# Shaping a nanobody against an XRE family regulator

How does a binder hold a surface where aromatic rings and a proline lie beside charges of both signs? It has to cover the nonpolar parts while leaving polar groups with partners or access to water. That is the problem posed by this XRE family transcriptional regulator from an unclassified Caudoviricetes virus.

Target sequence: MKLMSVGELLKDGYLEPSGMSLNELASKLEVSPSSLSRVITGKSVLTVEMAIKLESVWPRKAYTWLHHQLKHQLQEVGYYD

Starting nanobody: QVQLVESGGGLVQAGDSLRLSCAASGRSFEDYDMGWFRQAPGKERERVASISDDGFDTDYADSVKGRFTISRDNAKRTLYLQMNTLKPEDTAVYYCAASSEFSGLYWGQGTQVTVSS

Computed backbone of the complex, before any changes:
Amino acid sequence: MKLMSVGELLKDGYLEPSGMSLNELASKLEVSPSSLSRVITGKSVLTVEMAIKLESVWPRKAYTWLHHQLKHQLQEVGYYD
Amino acid sequence: QVQLVESGGGLVQAGDSLRLSCAASGRSFEDYDMGWFRQAPGKERERVASISDDGFDTDYADSVKGRFTISRDNAKRTLYLQMNTLKPEDTAVYYCAASSEFSGLYWGQGTQVTVSS
Repeated sequence: MKLMSVGELLKDGYLEPSGMSLNELASKLEVSPSSLSRVITGKSVLTVEMAIKLESVWPRKAYTWLHHQLKHQLQEVGYYD
Repeated sequence: QVQLVESGGGLVQAGDSLRLSCAASGRSFEDYDMGWFRQAPGKERERVASISDDGFDTDYADSVKGRFTISRDNAKRTLYLQMNTLKPEDTAVYYCAASSEFSGLYWGQGTQVTVSS
């Protein structure tokens, strides 16, 4: 089963269902919209610092975000097959 | 799907305690990170406390640290918020929220807590 990237999960699982724009989230996290956009598109990793900031917005814990990212990264290099 | 139903809200005096409960129905309660959020009139919804699926990783808003305790009982499929030393500033609708790796985000309907001076 192919996992979503952490950026896809953030966009499709959280932002869109919440009706929240990228700019609105970036403001809540106190990060630039371009920095957040790079995570969403997979051009940058989700950092520990940003994962911790996400805990103020949704109940998902920083560990859970980072664990998903790790599993997806391993999948992408064929670790599971 | 998971459904979340909060209870335990009410009208109390400053300094009182309340315990909120959130009953979850549906599968796999133990797979959800959960939290309590609150929204006062005219304000944005804000995190109060969060707890990991296994119960060991908790965090609190600065305004409630030392007064509120989040906990969960996975066997009873229930999330709790023990609120001690309540202040008028704690007046809000309190929401239970849940998130899983695969299921996205779920909110309860909320329970009103009103703290009079």

The site centers on the target's W58, P59, R60 and K61 loop, flanked by helical residues including Y14 and E55. Numbering is sequential along each chain, rather than by an antibody scheme. All structures here are computer predictions, and each outcome is calculated from the modelled interface, not measured. Each variant is compared with its parent, the best design so far.

## E101->K

What does reversing a charge in the nanobody's CDR3 do? Predicted affinity rises. E101 makes a hydrogen bond to target H68 and a salt bridge to K71. Lysine gives these up, but its backbone and that of binder F102 now hydrogen-bond to target R60. The gain may come from the loop settling against that arginine. This variant becomes the parent.

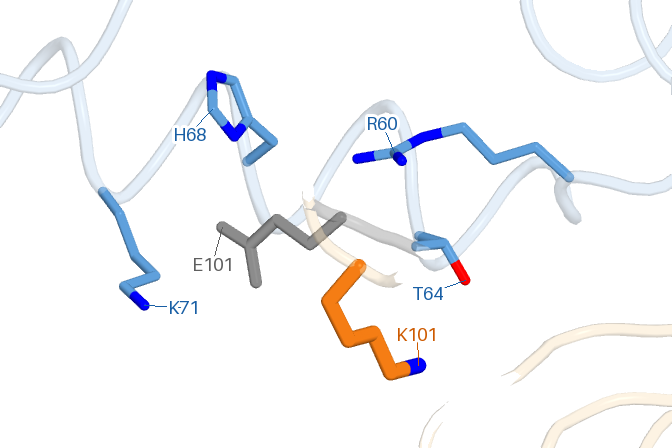
E101->K near target R60, H68 and K71, with the old side chain gray, the new one orange and target residues blue. Throughout, dashed lines are the polar contacts of just the one model drawn; a bond that most other predictions lack is treated as absent in the text.

## S52->T

Does an added methyl group in CDR2 matter? Computed binding goes down. Serine only grazes target K61, whereas threonine packs against it. The closer contact does not explain the loss, and serine stays.

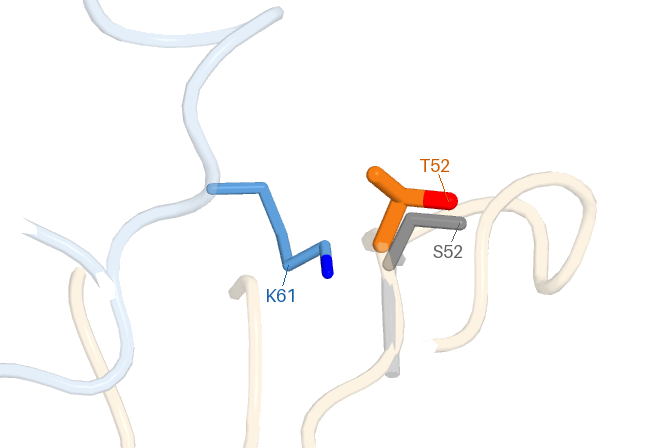
S52->T beside target K61.

## L105->I

Are two isomers interchangeable in CDR3? The predicted effect is negative. Both rest on target Y14, W58 and P59, but with isoleucine, binder R47 leaves target S56 and the F102 bond to R60 disappears. Branching nearer the backbone may fit this nonpolar patch less well.

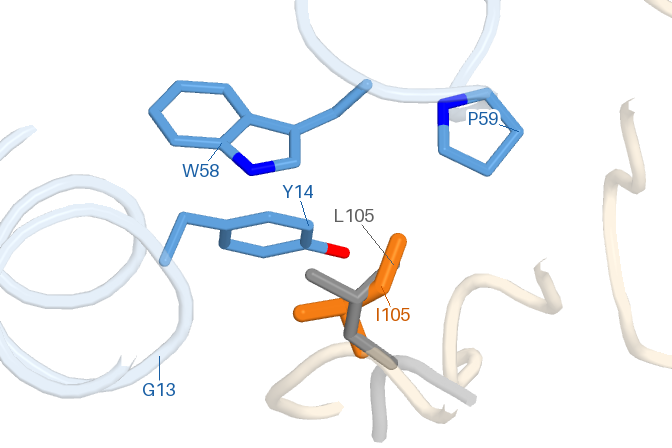
L105->I with target Y14, W58 and P59.

## D33->F

What about an aromatic ring in place of a CDR1 acid? It is predicted to destabilize the complex severely. D33 lies against target R60 and K61 and hydrogen-bonds to T64 and the K61 backbone. Phenylalanine cannot make those bonds, and the model finds no reliable binding arrangement.

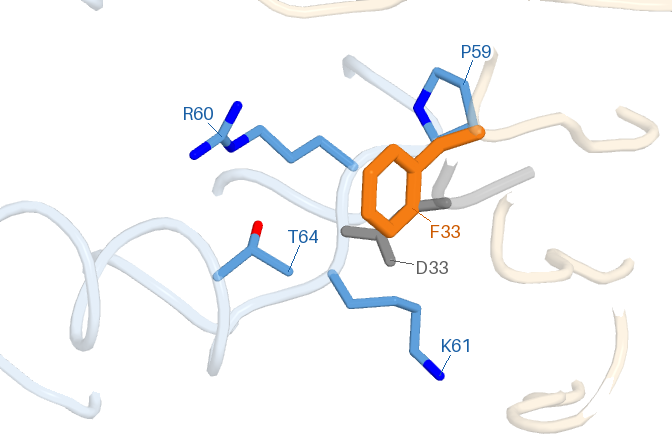
D33->F with target R60, K61 and T64.

## G35->P

How does CDR1 respond when glycine becomes proline? Predicted affinity falls sharply. G35 just brushes target P59, and the variant cannot be placed with confidence. Proline adds bulk and constrains the backbone, either of which could disturb the fit.

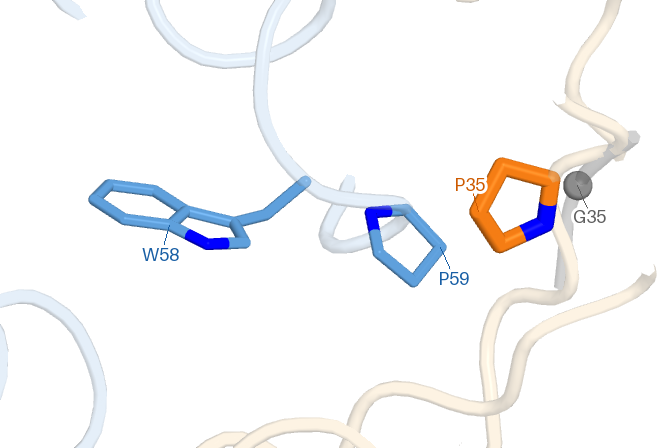
G35->P laid onto the parent's pose, near target W58 and P59.

## G104->F

What follows when a CDR3 glycine gains a ring? The change is computed to be highly unfavorable. G104 lightly touches target Y14, while phenylalanine finds no lasting partner and the F102 bond to R60 is lost. The loop may depend on glycine's backbone freedom here.

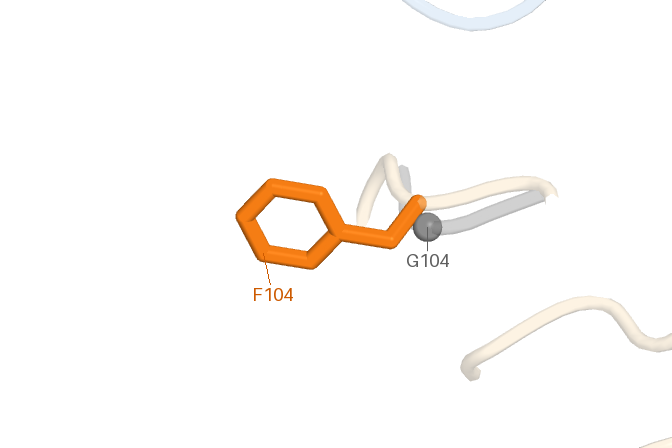
G104->F, with no target residue close enough to draw.

## D53->H

What happens when histidine replaces a CDR2 aspartate? Computed binding goes up. Neither residue has a persistent contact with the target, so any explanation, such as a shift in charge or loop shape, is conjecture. H53 joins K101 in the parent.

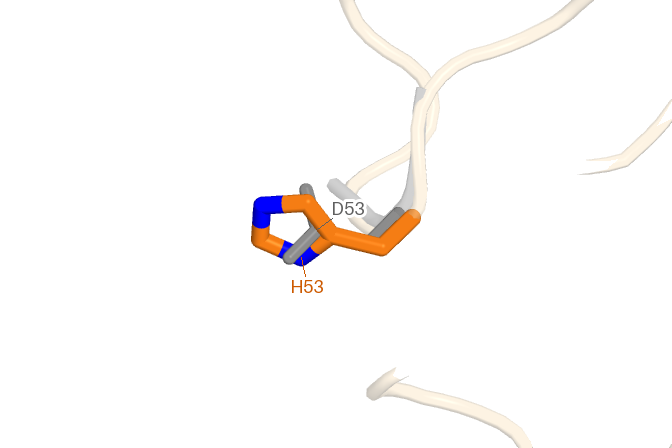
D53->H, with no target residue within drawing range.

## S99->W

How does the largest side chain fare at this CDR3 position? The predicted effect is strongly negative. S99 hydrogen-bonds to target Y14 and nestles against R60. With tryptophan, no convincing complex emerges, suggesting that this space is too tight for it.

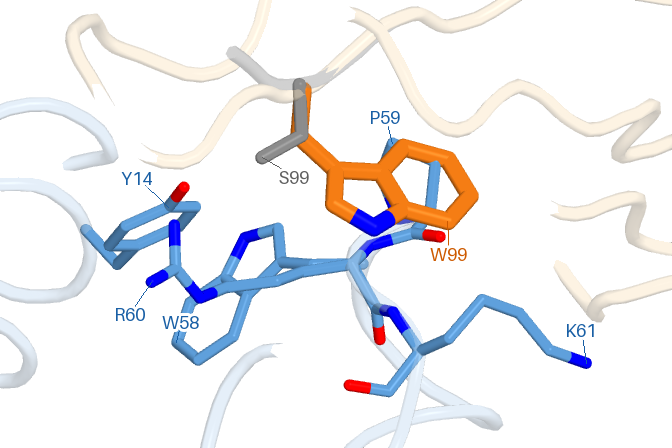
S99->W overlaid on the parent's pose, with target Y14, P59 and R60.

## G35->R

Back in CDR1, what does a long, flexible cation do? Computed binding drops steeply. Glycine's light touch on target P59 again gives way to an uncertain placement. Arginine and proline differ greatly, so their shared result points to a lack of room.

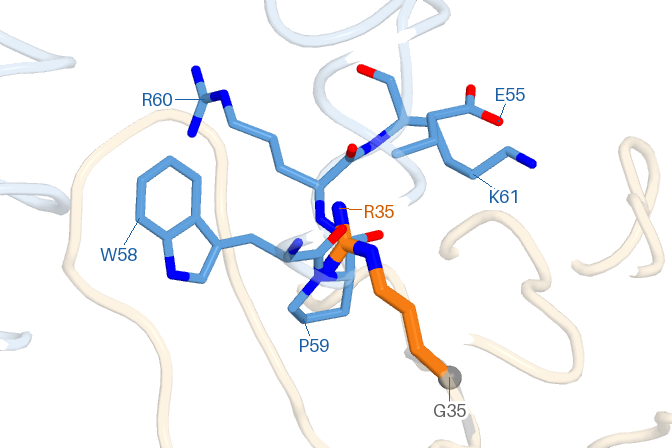
G35->R superimposed on the parent's pose, near target E55, P59 and K61.

## S99->G

And if position 99 has no side chain? Predicted affinity falls, though less than with tryptophan. Glycine gives up the hydrogen bond to target Y14 and the packing on R60, only skimming Y14 and P59. Binder S100 gains a backbone bond to Y14, but F102 loses its bond to R60. Serine's hydroxyl appears to be useful.

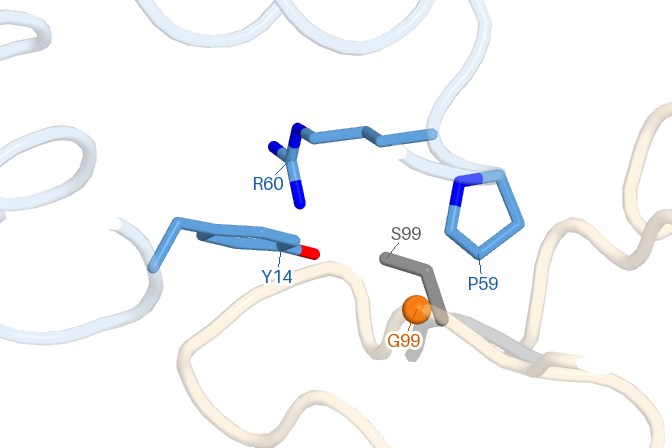
S99->G with target Y14, P59 and R60.

## S50->D

What comes of adding an acid to CDR2? It is computed to be unfavorable. Serine's hydrogen bond to target K61 becomes a salt bridge with packing, but D50 also sits near the negative E55. Binder D57 is no longer close to E55, and the F102 bond is lost. Repulsion, or the cost of taking a charge out of water, may outweigh the new pairing.

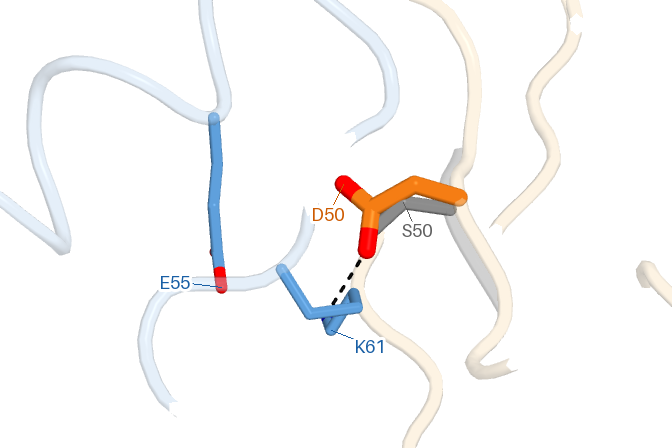
S50->D with target E55 and K61.

## A97->L

What does a larger hydrocarbon do at the base of CDR3? It is predicted to destabilize the complex greatly. Leucine, like alanine, packs on target P59, so it reaches no new partner, and F102 lets go of R60. The extra bulk may keep the surfaces from seating closely.

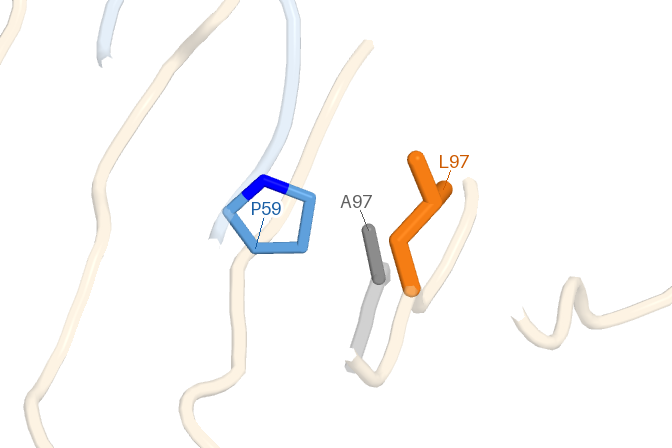
A97->L against target P59.

## S99->L

How does a medium-sized nonpolar residue do at 99? Predicted affinity falls a long way. Where serine engages target Y14 and R60, leucine leaves the docking unresolved. Taken with tryptophan and glycine, this suggests that size matters most here, and the hydroxyl next.

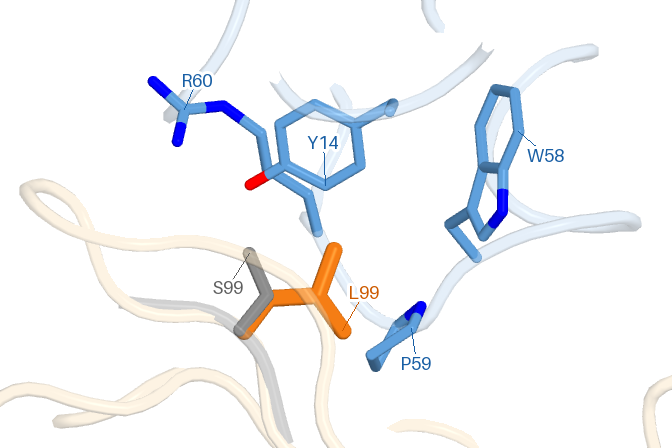
S99->L placed on the parent's pose, with target Y14, P59 and R60.

## D33->Y

Does a ring with a hydroxyl behave differently at 33? The predicted effect is again strongly negative. No dependable pose replaces the one in which aspartate bonds to target K61 and T64. Tyrosine can hydrogen-bond, but its hydroxyl probably sits too far out to stand in for the short acid.

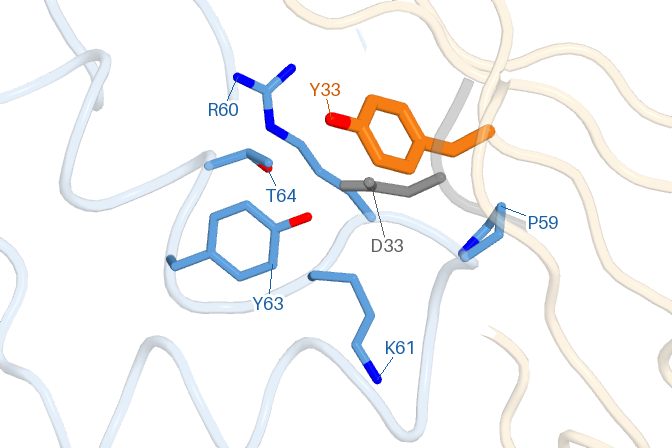
D33->Y with target R60, K61 and T64.

## S103->G

What does removing this CDR3 side chain do? It is predicted to stabilize the complex. Serine grazes target L9, G13 and Y14; glycine grazes L9, Y14 and R60. Such faint contacts explain little, though glycine may let the loop turn more easily. The F102 bond to R60 disappears here too, so its loss is probably not the whole explanation for earlier declines. G103 is carried forward.

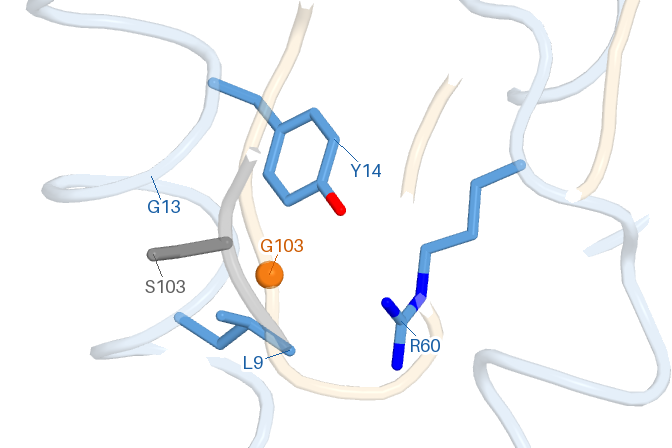
S103->G near target L9, G13, Y14 and R60.

## S52->R

What does arginine bring to position 52? Computed binding stays about level. It packs on target K61 and Y63, where serine hardly reaches K61, yet the added contact brings no clear benefit. Since arginine is tolerated, size alone cannot account for the threonine result. The parent keeps serine.

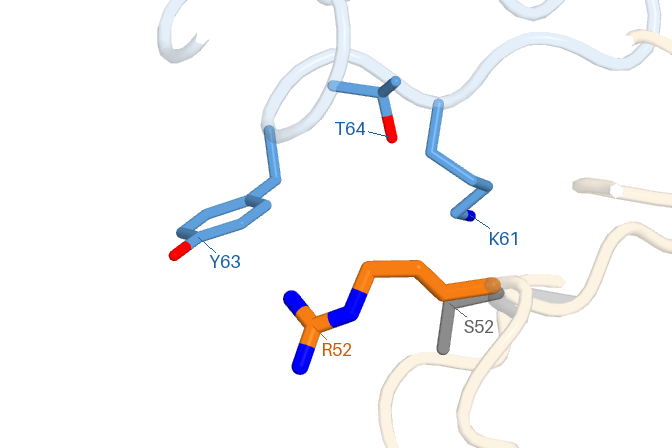
S52->R with target K61 and Y63.

## D33->F in the updated parent

With H53 and G103 present, how does phenylalanine fare? Once more it is computed to be very unfavorable. Aspartate's bonds to target K61 and T64 are unavailable to it, and the binding geometry is again uncertain. The preference at 33 holds in both backgrounds.

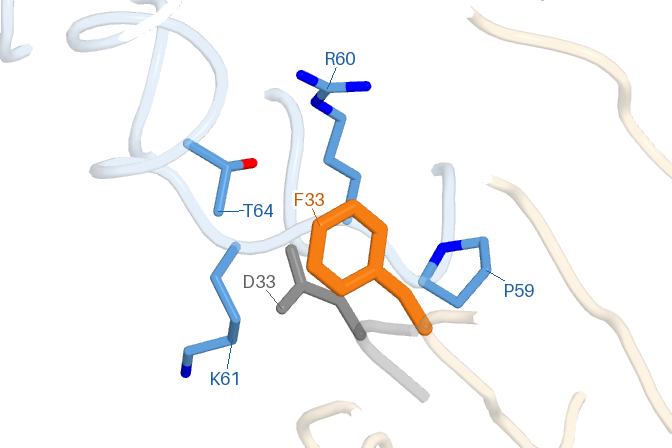
D33->F in the updated parent, with target R60, K61 and T64.

## L105->I in the updated parent

And isoleucine at 105 in this background? Predicted affinity falls again. Target Y14, W58 and P59 remain its partners, and this time no contact is lost elsewhere. That points toward side-chain shape itself as the cause.

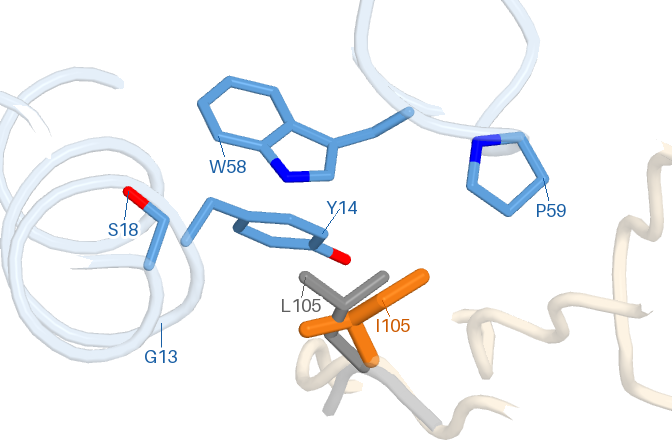
L105->I in the updated parent, with target Y14, W58 and P59.

## L105->H

What does a polar ring do in the same place? Computed binding goes far down. Histidine keeps the packing on target Y14 and W58 and adds a hydrogen bond to the G13 backbone, but loses P59. The new bond seems a poor exchange for leucine's nonpolar fit.

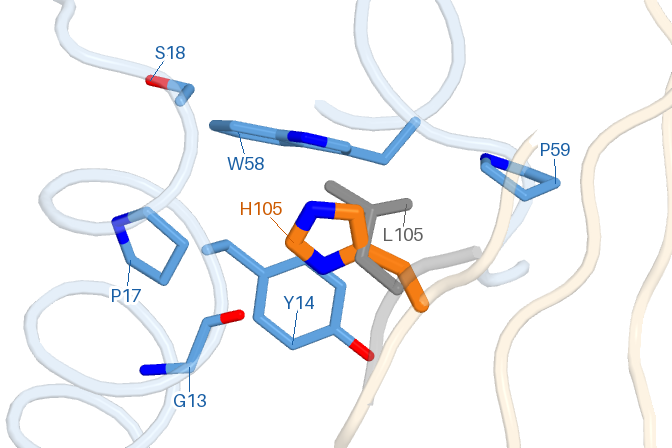
L105->H with target G13, Y14, W58 and P59.

## What this target asks of a binder

The best design carries E101->K, D53->H and S103->G. Its interface is modelled with confidence, and its predicted binding is far better than that of the starting nanobody.

Final sequence: QVQLVESGGGLVQAGDSLRLSCAASGRSFEDYDMGWFRQAPGKERERVASISHDGFDTDYADSVKGRFTISRDNAKRTLYLQMNTLKPEDTAVYYCAASSKFGGLYWGQGTQVTVSS

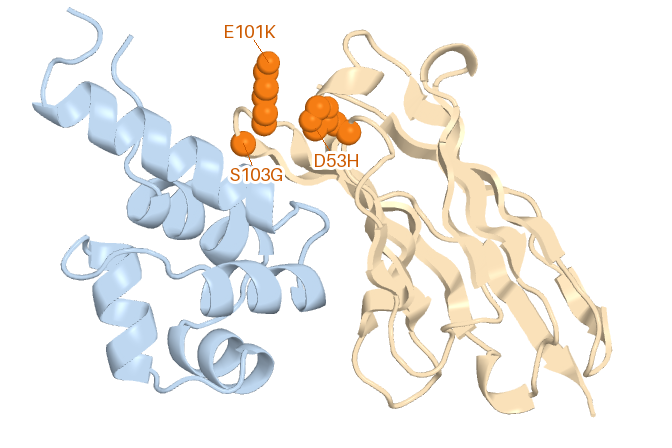
The final complex, with the target pale blue, the binder pale orange and the side chains that differ from the start as orange spheres.

The predictions favor a close nonpolar fit around target P59, supplied by binder F37, a small A97 and L105, whose leucine shape also covers Y14 and W58. Beside this they favor short polar side chains: D33 for target T64 and the K61 backbone, S99 for Y14, and a neutral S50 for K61. Target R60 is held by the backbone of binder S100 and K101.

Modelled salt bridges join binder E44 to target K28, R47 to E55 and D57 to K61, while binder D57 and D59 remain near the like-charged E55. None of these binder positions was varied, so their individual worth is unknown.

The predictions also favor glycine at binder positions 35, 103 and 104, and histidine over aspartate at 53. They argue against bulk at 33, 35, 97, 99 and 104, an acid at 50, threonine at 52, and isoleucine or histidine at 105. On this surface, an added contact is a poor guide to predicted affinity, and the fit of the whole loop appears to matter more.